The target was a DUF2795 domain-containing protein from Eubacteriales.

Target sequence: MMTKPSYPAFFHNIHRALRDVEYPITKEALLELVKDRDVRVDWNVTVPLSTMIEPIPQESFSCAADFYCRYIASLGN

Starting antibody Fv, numbered sequentially along each chain: VH: EVQLLESGPGLVKPSQTLSLTCTVSGGSISSSDGGWSWIRQHPGKGLEWIGYIYLFGQTYYNPSLKSRVAMSVDTSKNQFSLTLSSVTAADTAVYYCARAGRHYQSIDIWGQGTLVTVSS VL: DIQMTQSPSSLSASVGDRVTIACRASQSIIKRLNWYQQKPGKAPKLLIYAASTLQSGVPSRFSGSGSGTDFTLTISSVRPEDFATYFCQQTKSTPYTFGQGTKVDIK

A model of the two together, with the target as the first chain:
């Protein structure tokens, strides 16, 4: 079983990186919007936001809560 | 610059488990720009995607191999690995480790490839 | 699975020729189509991603077009180093399948 990230500011950093998203949005539109964005996921680890979104199987997100629910589920894959 | 190198035995007997390791150099696997993938190329044939693994251990496998394949990441060794169980002659191929970069799962870095032959 | 079909399977060209390779997906992949070049004994090399975006360091004589199901790789004026096998790949849904390849040979 995959574990959730444990870095204290992890979800805060993602939320901030997505604050300009208007829902509903397709996965493809979201990826294009964030294509140049990086997110700090640990003290010394920064990754492209797109690499966190790509594994999510759903093709669209109806609201921010829907996105986070699907993202968290993808970590348990 | 990031480079990938496959290692593992080149000859595996039928029914055994094939094990390969990819060593990442010129960068850290834990701060990389993508997901880590395995792809194989059968003799005289095209390329077959095996799967990918992301930093937090999320794995996605080709359904045709899912029952036999496992991938893992060892961040302390800067490596990711592939195992394929119960091999047959059909698993003979050149195996590539690869980085699926930030652009639409395109593979922007490939290892040199290692031939694995399954034979008695 | 999404099947990717390339045509032709092989072609012969002279230096300076315009070469066009087609790739068709069995269902829409939007623009999630990548092109790779592979020379004998070497790993593939990424040329184009997202159907039409040139990878850094790839010569401008390479171009890609298409969306949906029909895609094309074009080499505007073939050079000696372009004689290789070319693969398309879809990344719309797993498994991320490749076309069977198109071998471009010297005429």
């Amino acid at each position: 079983m995959m574990t959730k990230p444990s870095y204290p500011a992890f979800f805060h950093n993602i939320h901030r990186a997505l604050r300009d998203v208007e829902y509903p949005i397709t996965k493809e539109a979201l990826l294009e919007l964030v294509k140049d964005r990086d997110v700090r996921v640990d003290w010394n680890v920064t990754v492209p936001l797109s690499t966190m979104i790509e594994p999510i199987p759903q093709e669209s997100f109806s609201c921010a809560a829907d996105f986070y629910c699907r993202y968290i589920a993808s970590l348990g894959n | 610059e990031v480079q990938l190198l496959e290692s593992g035995p080149g000859l595996v007997k039928p029914s055994q488990t094939l094990s390969l390791t990819c060593t990442v150099s010129g960068g850290s696997i834990s701060s990389s720009d993508g997901g880590w993938s395995w792809i194989r190329q059968h003799p005289g044939k095209g390329l077959e995607w095996i799967g990918y693994i992301y930093l937090f251990g999320q794995t996605y496998y080709n359904p045709s191999l899912k029952s036999r394949v496992a991938m893992s990441v060892d961040t302390s060794k800067n490596q990711f690995s592939l195992t394929l169980s119960s091999v047959t002659a059909a698993d003979t191929a050149v195996y590539y480790c690869a980085r699926a970069g930030r652009h639409y799962q395109s593979i922007d870095i490939w290892g040199q490839g290692t031939l694995v032959t399954v034979s008695s | 699975d999404i099947q990717m079909t390339q045509s032709p399977s092989s072609l012969s060209a002279s230096v300076g020729d315009r070469v066009t390779i087609a790739c068709r997906a069995s269902q829409s992949i939007i623009k999630r189509l990548n092109w790779y070049q592979q020379k004998p004994g070497k790993a593939p090399k990424l040329l184009i991603y997202a159907a039409s975006t040139l990878q850094s360091g790839v010569p401008s004589r390479f171009s890609g077009s298409g969306s949906g199901t029909d895609f094309t790789l074009t080499i505007s004026s073939v050079r000696p180093e372009d004689f290789a096998t070319y693969f398309c790949q879809q990344t719309k849904s797993t498994p991320y399948t490749f076309g069977q390849g198109t071998k471009v040979d010297i005429k």

All structures and binding outcomes here were predicted by computation, and none was measured.

The first mutant carried heavy-chain R102N in CDR-H3. The arginine had formed a salt bridge with target D38, rested against target P48 and made a backbone hydrogen bond to target S50. The mutant was far less likely to bind, by the model, and the starting design remained the baseline. No reliable binding pose emerged, probably because short, neutral asparagine could not match arginine's reach or charge.

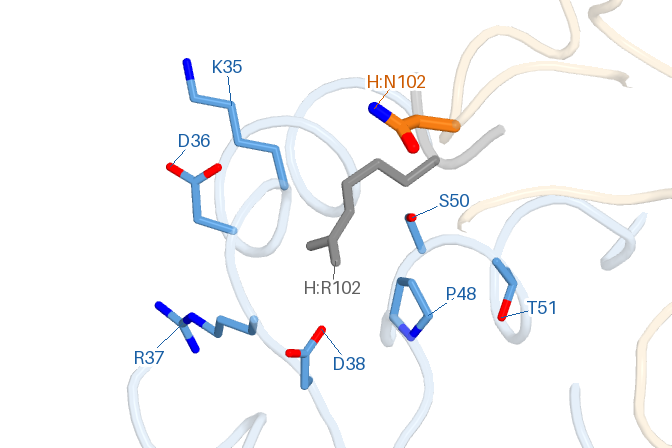
Heavy-chain R102N, with the old side chain in gray, the new one in orange, and nearby target residues, including D38, P48 and S50, in blue. Each close-up shows one of several predicted models, with close polar atoms joined by dashes; the text goes by what most predictions agree on, which may be fewer bonds.

Heavy-chain I29E replaced a CDR-H1 isoleucine that had no consistent contact with the target. The result was a predicted gain, and this mutant became the baseline. The glutamate only grazed target N44, but CDR-H2 contacts changed: heavy-chain Y54 met target E54, heavy-chain L55 met target V47, and heavy-chain F56 traded target V41 for K4. The benefit may therefore have been indirect.

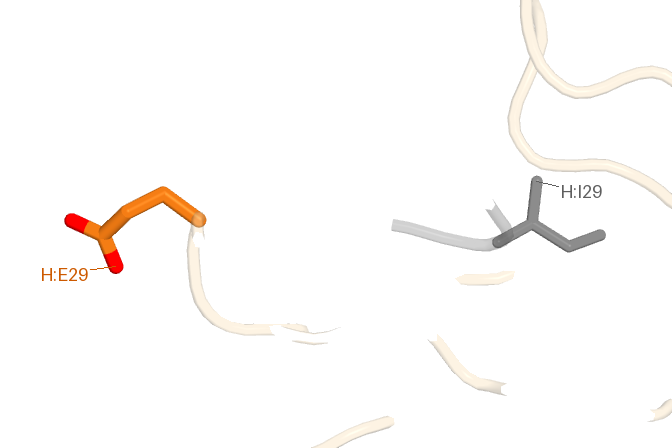
Heavy-chain I29E, with the old binder laid onto the new pose and no target residue close enough to draw.

Heavy-chain R102N was tried on this new baseline, where the arginine touched target P48 and S50 but lacked the salt bridge. A large predicted loss followed, and the mutation was dropped. The antibody again could not be placed with confidence, suggesting that arginine supplied more than a charge partner for target D38.

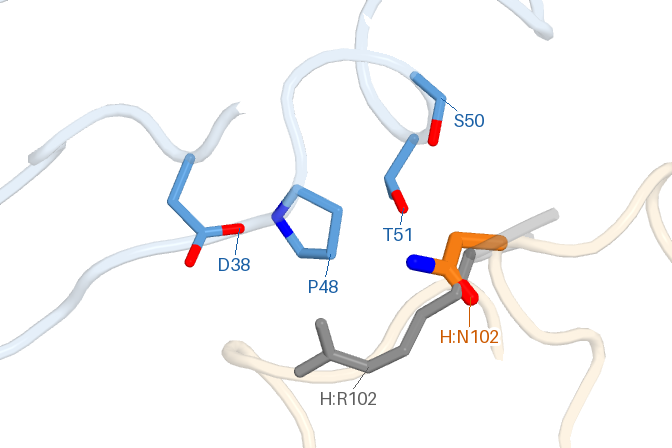
Heavy-chain R102N beside target D38, P48, S50 and T51.

Heavy-chain E29Y put an aromatic ring in place of the glutamate that brushed target N44. Predicted affinity was about the same, so the glutamate stayed. The tyrosine found no lasting partner, while contacts elsewhere were reshuffled, notably around target N77. Both glutamate and tyrosine thus served here, and their own contacts did not explain the advantage over isoleucine.

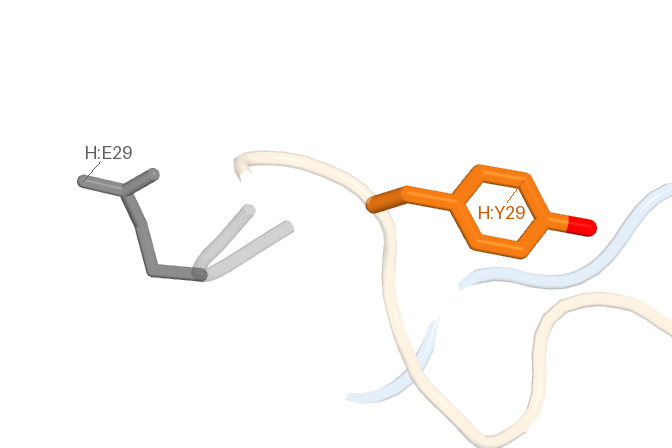
Heavy-chain E29Y, with the old binder overlaid on the new pose and no target residue within drawing range.

In CDR-H2, heavy-chain Y54A removed a ring that lay against target E54 and P55. This mutation was expected to enhance affinity and joined I29E in the baseline. The alanine still touched target P55, and the pose shifted: heavy-chain W36 reached target M2, heavy-chain F56 reached target M52, and heavy-chain Q58 hydrogen-bonded to the backbone of target S74. Other contacts near the target's N-terminus disappeared, but shedding bulk plausibly let the loop settle into a better fit.

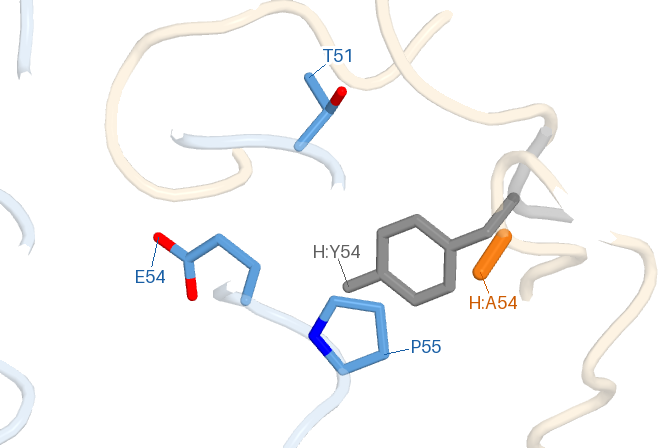
Heavy-chain Y54A with target T51, E54 and P55.

Heavy-chain R102N came up again, now with the arginine bridging to target D38 as well as contacting P48 and S50. The mutant was far inferior by the score and was discarded. It had no dependable pose, so the improvements elsewhere apparently could not compensate for this arginine.

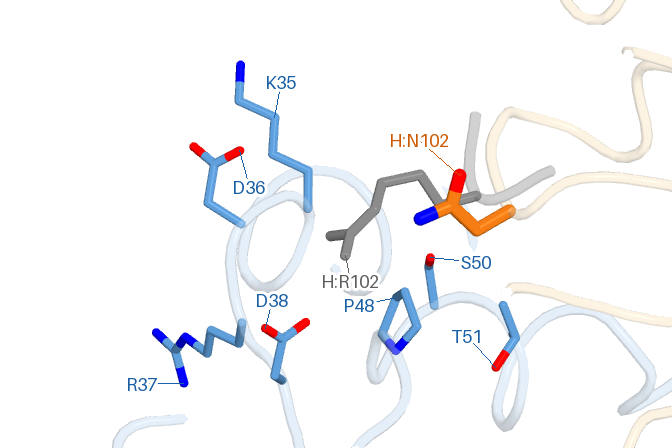
Heavy-chain R102N near target K35 through D38, P48, S50 and T51.

Light-chain R32E reversed the charge of a CDR-L1 arginine that leaned on target E28 and formed salt bridges with target E28 and E54. It was expected to reduce affinity sharply, and the baseline held. No convincing complex was found. A carboxylate between those glutamates would likely turn attraction into repulsion.

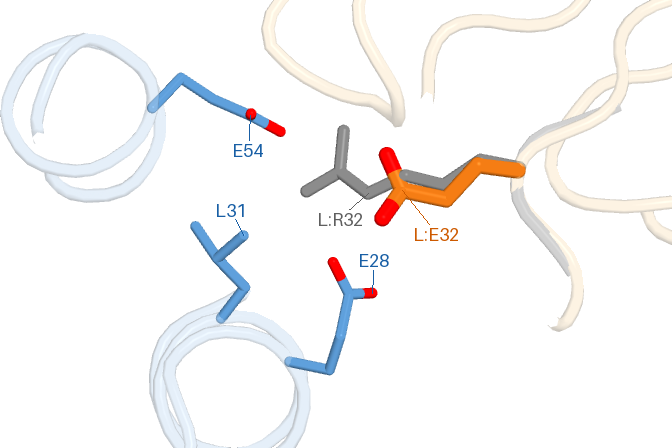
Light-chain R32E, with the mutant laid onto the baseline pose beside target E28, L31 and E54.

Heavy-chain G34D added a side chain to a CDR-H1 glycine that only skimmed target T51. By the model, this mutant was much less likely to bind, and it was set aside. Its pose was unresolved. The faint original contact explained little, but aspartate may have been too large for the space or unsuited to the loop's backbone shape.

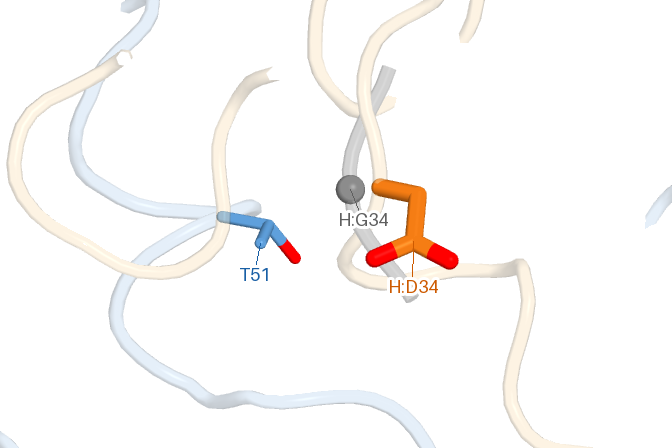
Heavy-chain G34D, with the mutant laid onto the baseline pose next to target T51.

Heavy-chain F56M changed a CDR-H2 phenylalanine nestled among target P5, F10, M52 and L75. The two designs were comparable by the score, and phenylalanine was retained. Methionine lost touch with target F10 but kept the rest, suggesting that a flexible hydrophobic chain could fill this greasy patch about as well as a ring.

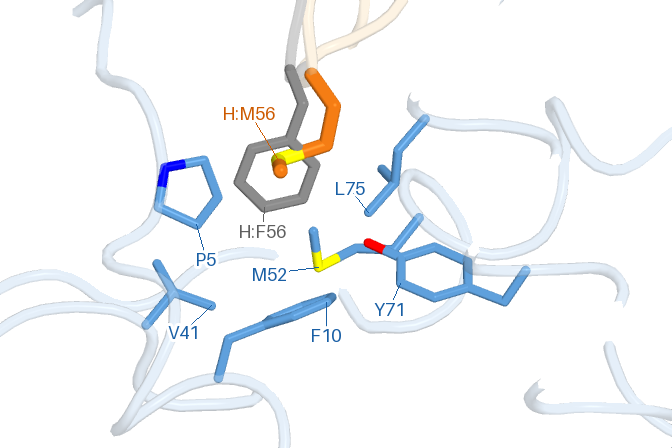
Heavy-chain F56M among target P5, F10, V41, M52, Y71 and L75.

Light-chain R32Y swapped the arginine paired with target E28 and E54 for a neutral aromatic residue. The predicted loss was large, so the arginine stayed. As with glutamate, no trustworthy pose appeared. Since tyrosine brought no negative charge, repulsion alone could not account for both results, and the missing salt bridges were the likelier common cause.

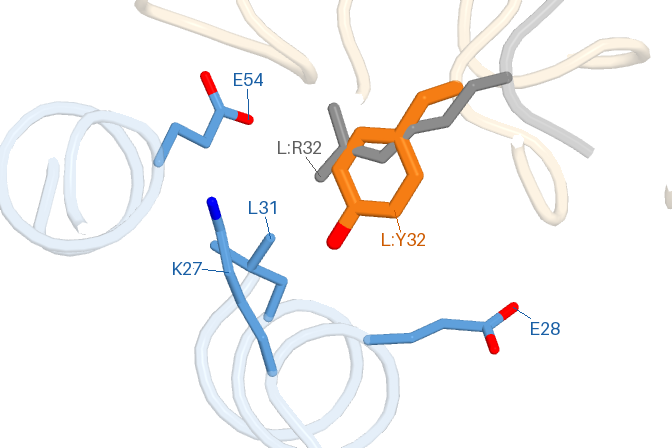
Light-chain R32Y with target K27, E28, L31 and E54.

Heavy-chain S30K lengthened a CDR-H1 residue whose backbone hydrogen-bonded to the backbone of target T46. Expected affinity hardly moved, and the mutation was not adopted. Lysine preserved that link and added further backbone hydrogen bonding to target T46. Because the contact ran through the main chain, the side chain probably mattered little.

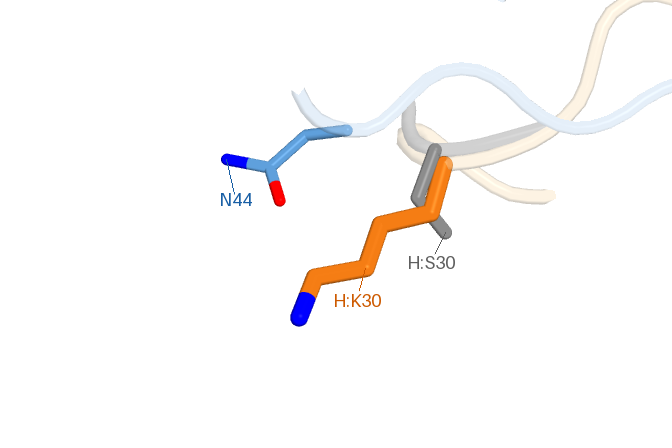
Heavy-chain S30K near target N44.

Heavy-chain W36Y shrank the CDR-H1 tryptophan that touched target M2. The mutant was inferior by the score and went no further. Tyrosine made no stable target contact, and the pose moved, breaking the contacts of heavy-chain A54 and Y60 with target P55 and the hydrogen bond from heavy-chain Q58 to target S74. The larger ring may have helped hold the orientation that CDR-H2 relied on.

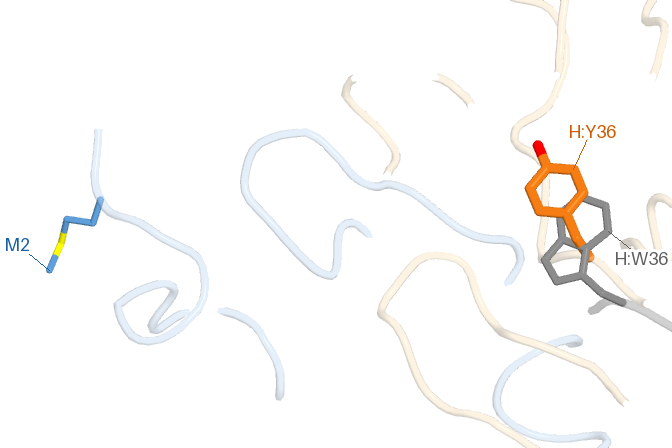
Heavy-chain W36Y beside target M2.

Heavy-chain Y60F removed the hydroxyl from a CDR-H2 tyrosine that hydrogen-bonded to target N77 and the backbone of target P55. This made the antibody more likely to bind, by the model, and the mutation entered the baseline. Phenylalanine lay against target P55, which heavy-chain Q58 now touched too. Nonpolar contact with the proline may have been worth more than hydrogen bonds that had to compete with water.

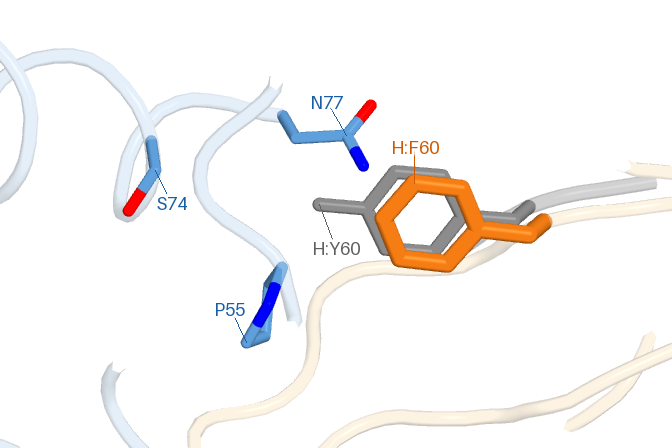
Heavy-chain Y60F with target P55, S74 and N77.

Heavy-chain F56Y added a hydroxyl to the ring that now contacted target K4, P5, M52 and L75. It was expected to reduce affinity and was rejected. Tyrosine picked up target T3 and F10 but lost M52, which both phenylalanine and methionine had reached. Heavy-chain H103 gained target K35, while heavy-chain D33, W36 and Q58 lost packing contacts. A polar tip probably fitted poorly in this hydrophobic patch.

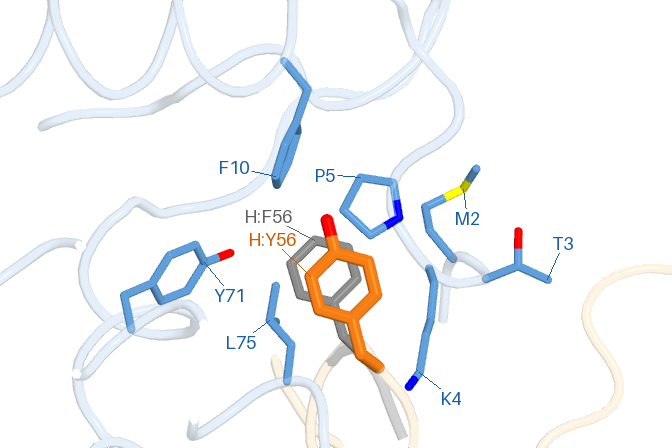
Heavy-chain F56Y among target residues including T3, K4, P5, F10 and L75.

Heavy-chain S30V placed a branched, nonpolar residue where serine made backbone hydrogen bonds with target T46. There was no clear predicted gain or loss, and serine remained. Valine had no persistent target contact, and heavy-chain S32, D33 and W36 let go of target T46, P48 and M2, respectively. The contacts did not explain why this cost so little, though the result argued against those links being essential.

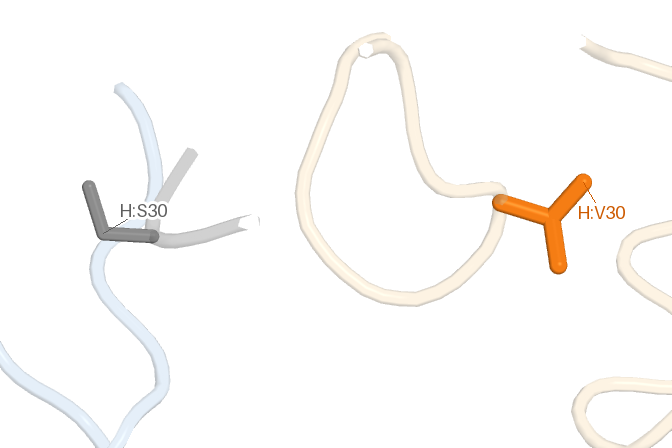
Heavy-chain S30V, with the old binder laid onto the new pose and no target residue near enough to show.

The best design combined heavy-chain I29E, Y54A and Y60F with an unchanged light chain. It was far superior to the start by the score, although its interface was predicted with only moderate confidence.

Final sequence: VH: EVQLLESGPGLVKPSQTLSLTCTVSGGSESSSDGGWSWIRQHPGKGLEWIGYIALFGQTFYNPSLKSRVAMSVDTSKNQFSLTLSSVTAADTAVYYCARAGRHYQSIDIWGQGTLVTVSS VL: DIQMTQSPSSLSASVGDRVTIACRASQSIIKRLNWYQQKPGKAPKLLIYAASTLQSGVPSRFSGSGSGTDFTLTISSVRPEDFATYFCQQTKSTPYTFGQGTKVDIK

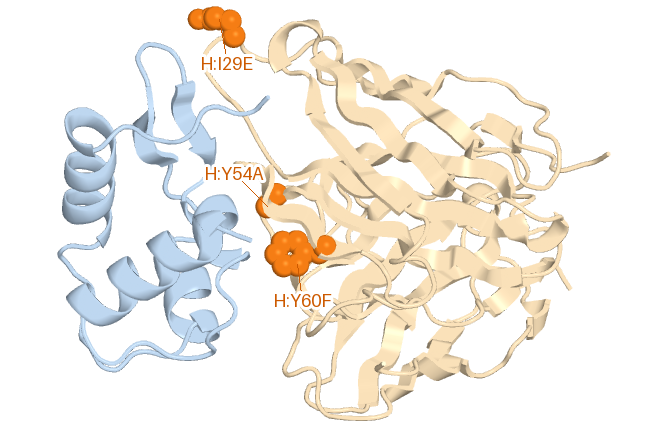
The whole final complex, with the target in pale blue, the binder in pale orange and the side chains that differ from the start as orange spheres.

For this target, the predictions favored long, positively charged side chains facing its acidic residues. The clearest cases were heavy-chain R102, by target D38, P48 and S50, and light-chain R32, between target E28 and E54. Light-chain K31 and K92 also formed salt bridges, with target E32 and E59 respectively, but were never mutated.

The predictions also favored nonpolar packing from CDR-H2: a small alanine at heavy-chain 54 and a phenylalanine at heavy-chain 60 against target P55, and phenylalanine or methionine at heavy-chain 56 against target P5, M52 and L75. In CDR-H1 they favored keeping heavy-chain G34 and W36, with glutamate or tyrosine at heavy-chain 29, while heavy-chain 30 was tolerant. The changes to avoid, by the model, were giving up either key arginine, putting aspartate at heavy-chain 34, shrinking heavy-chain W36 to tyrosine, and carrying a hydroxyl on the ring at heavy-chain 56 or 60.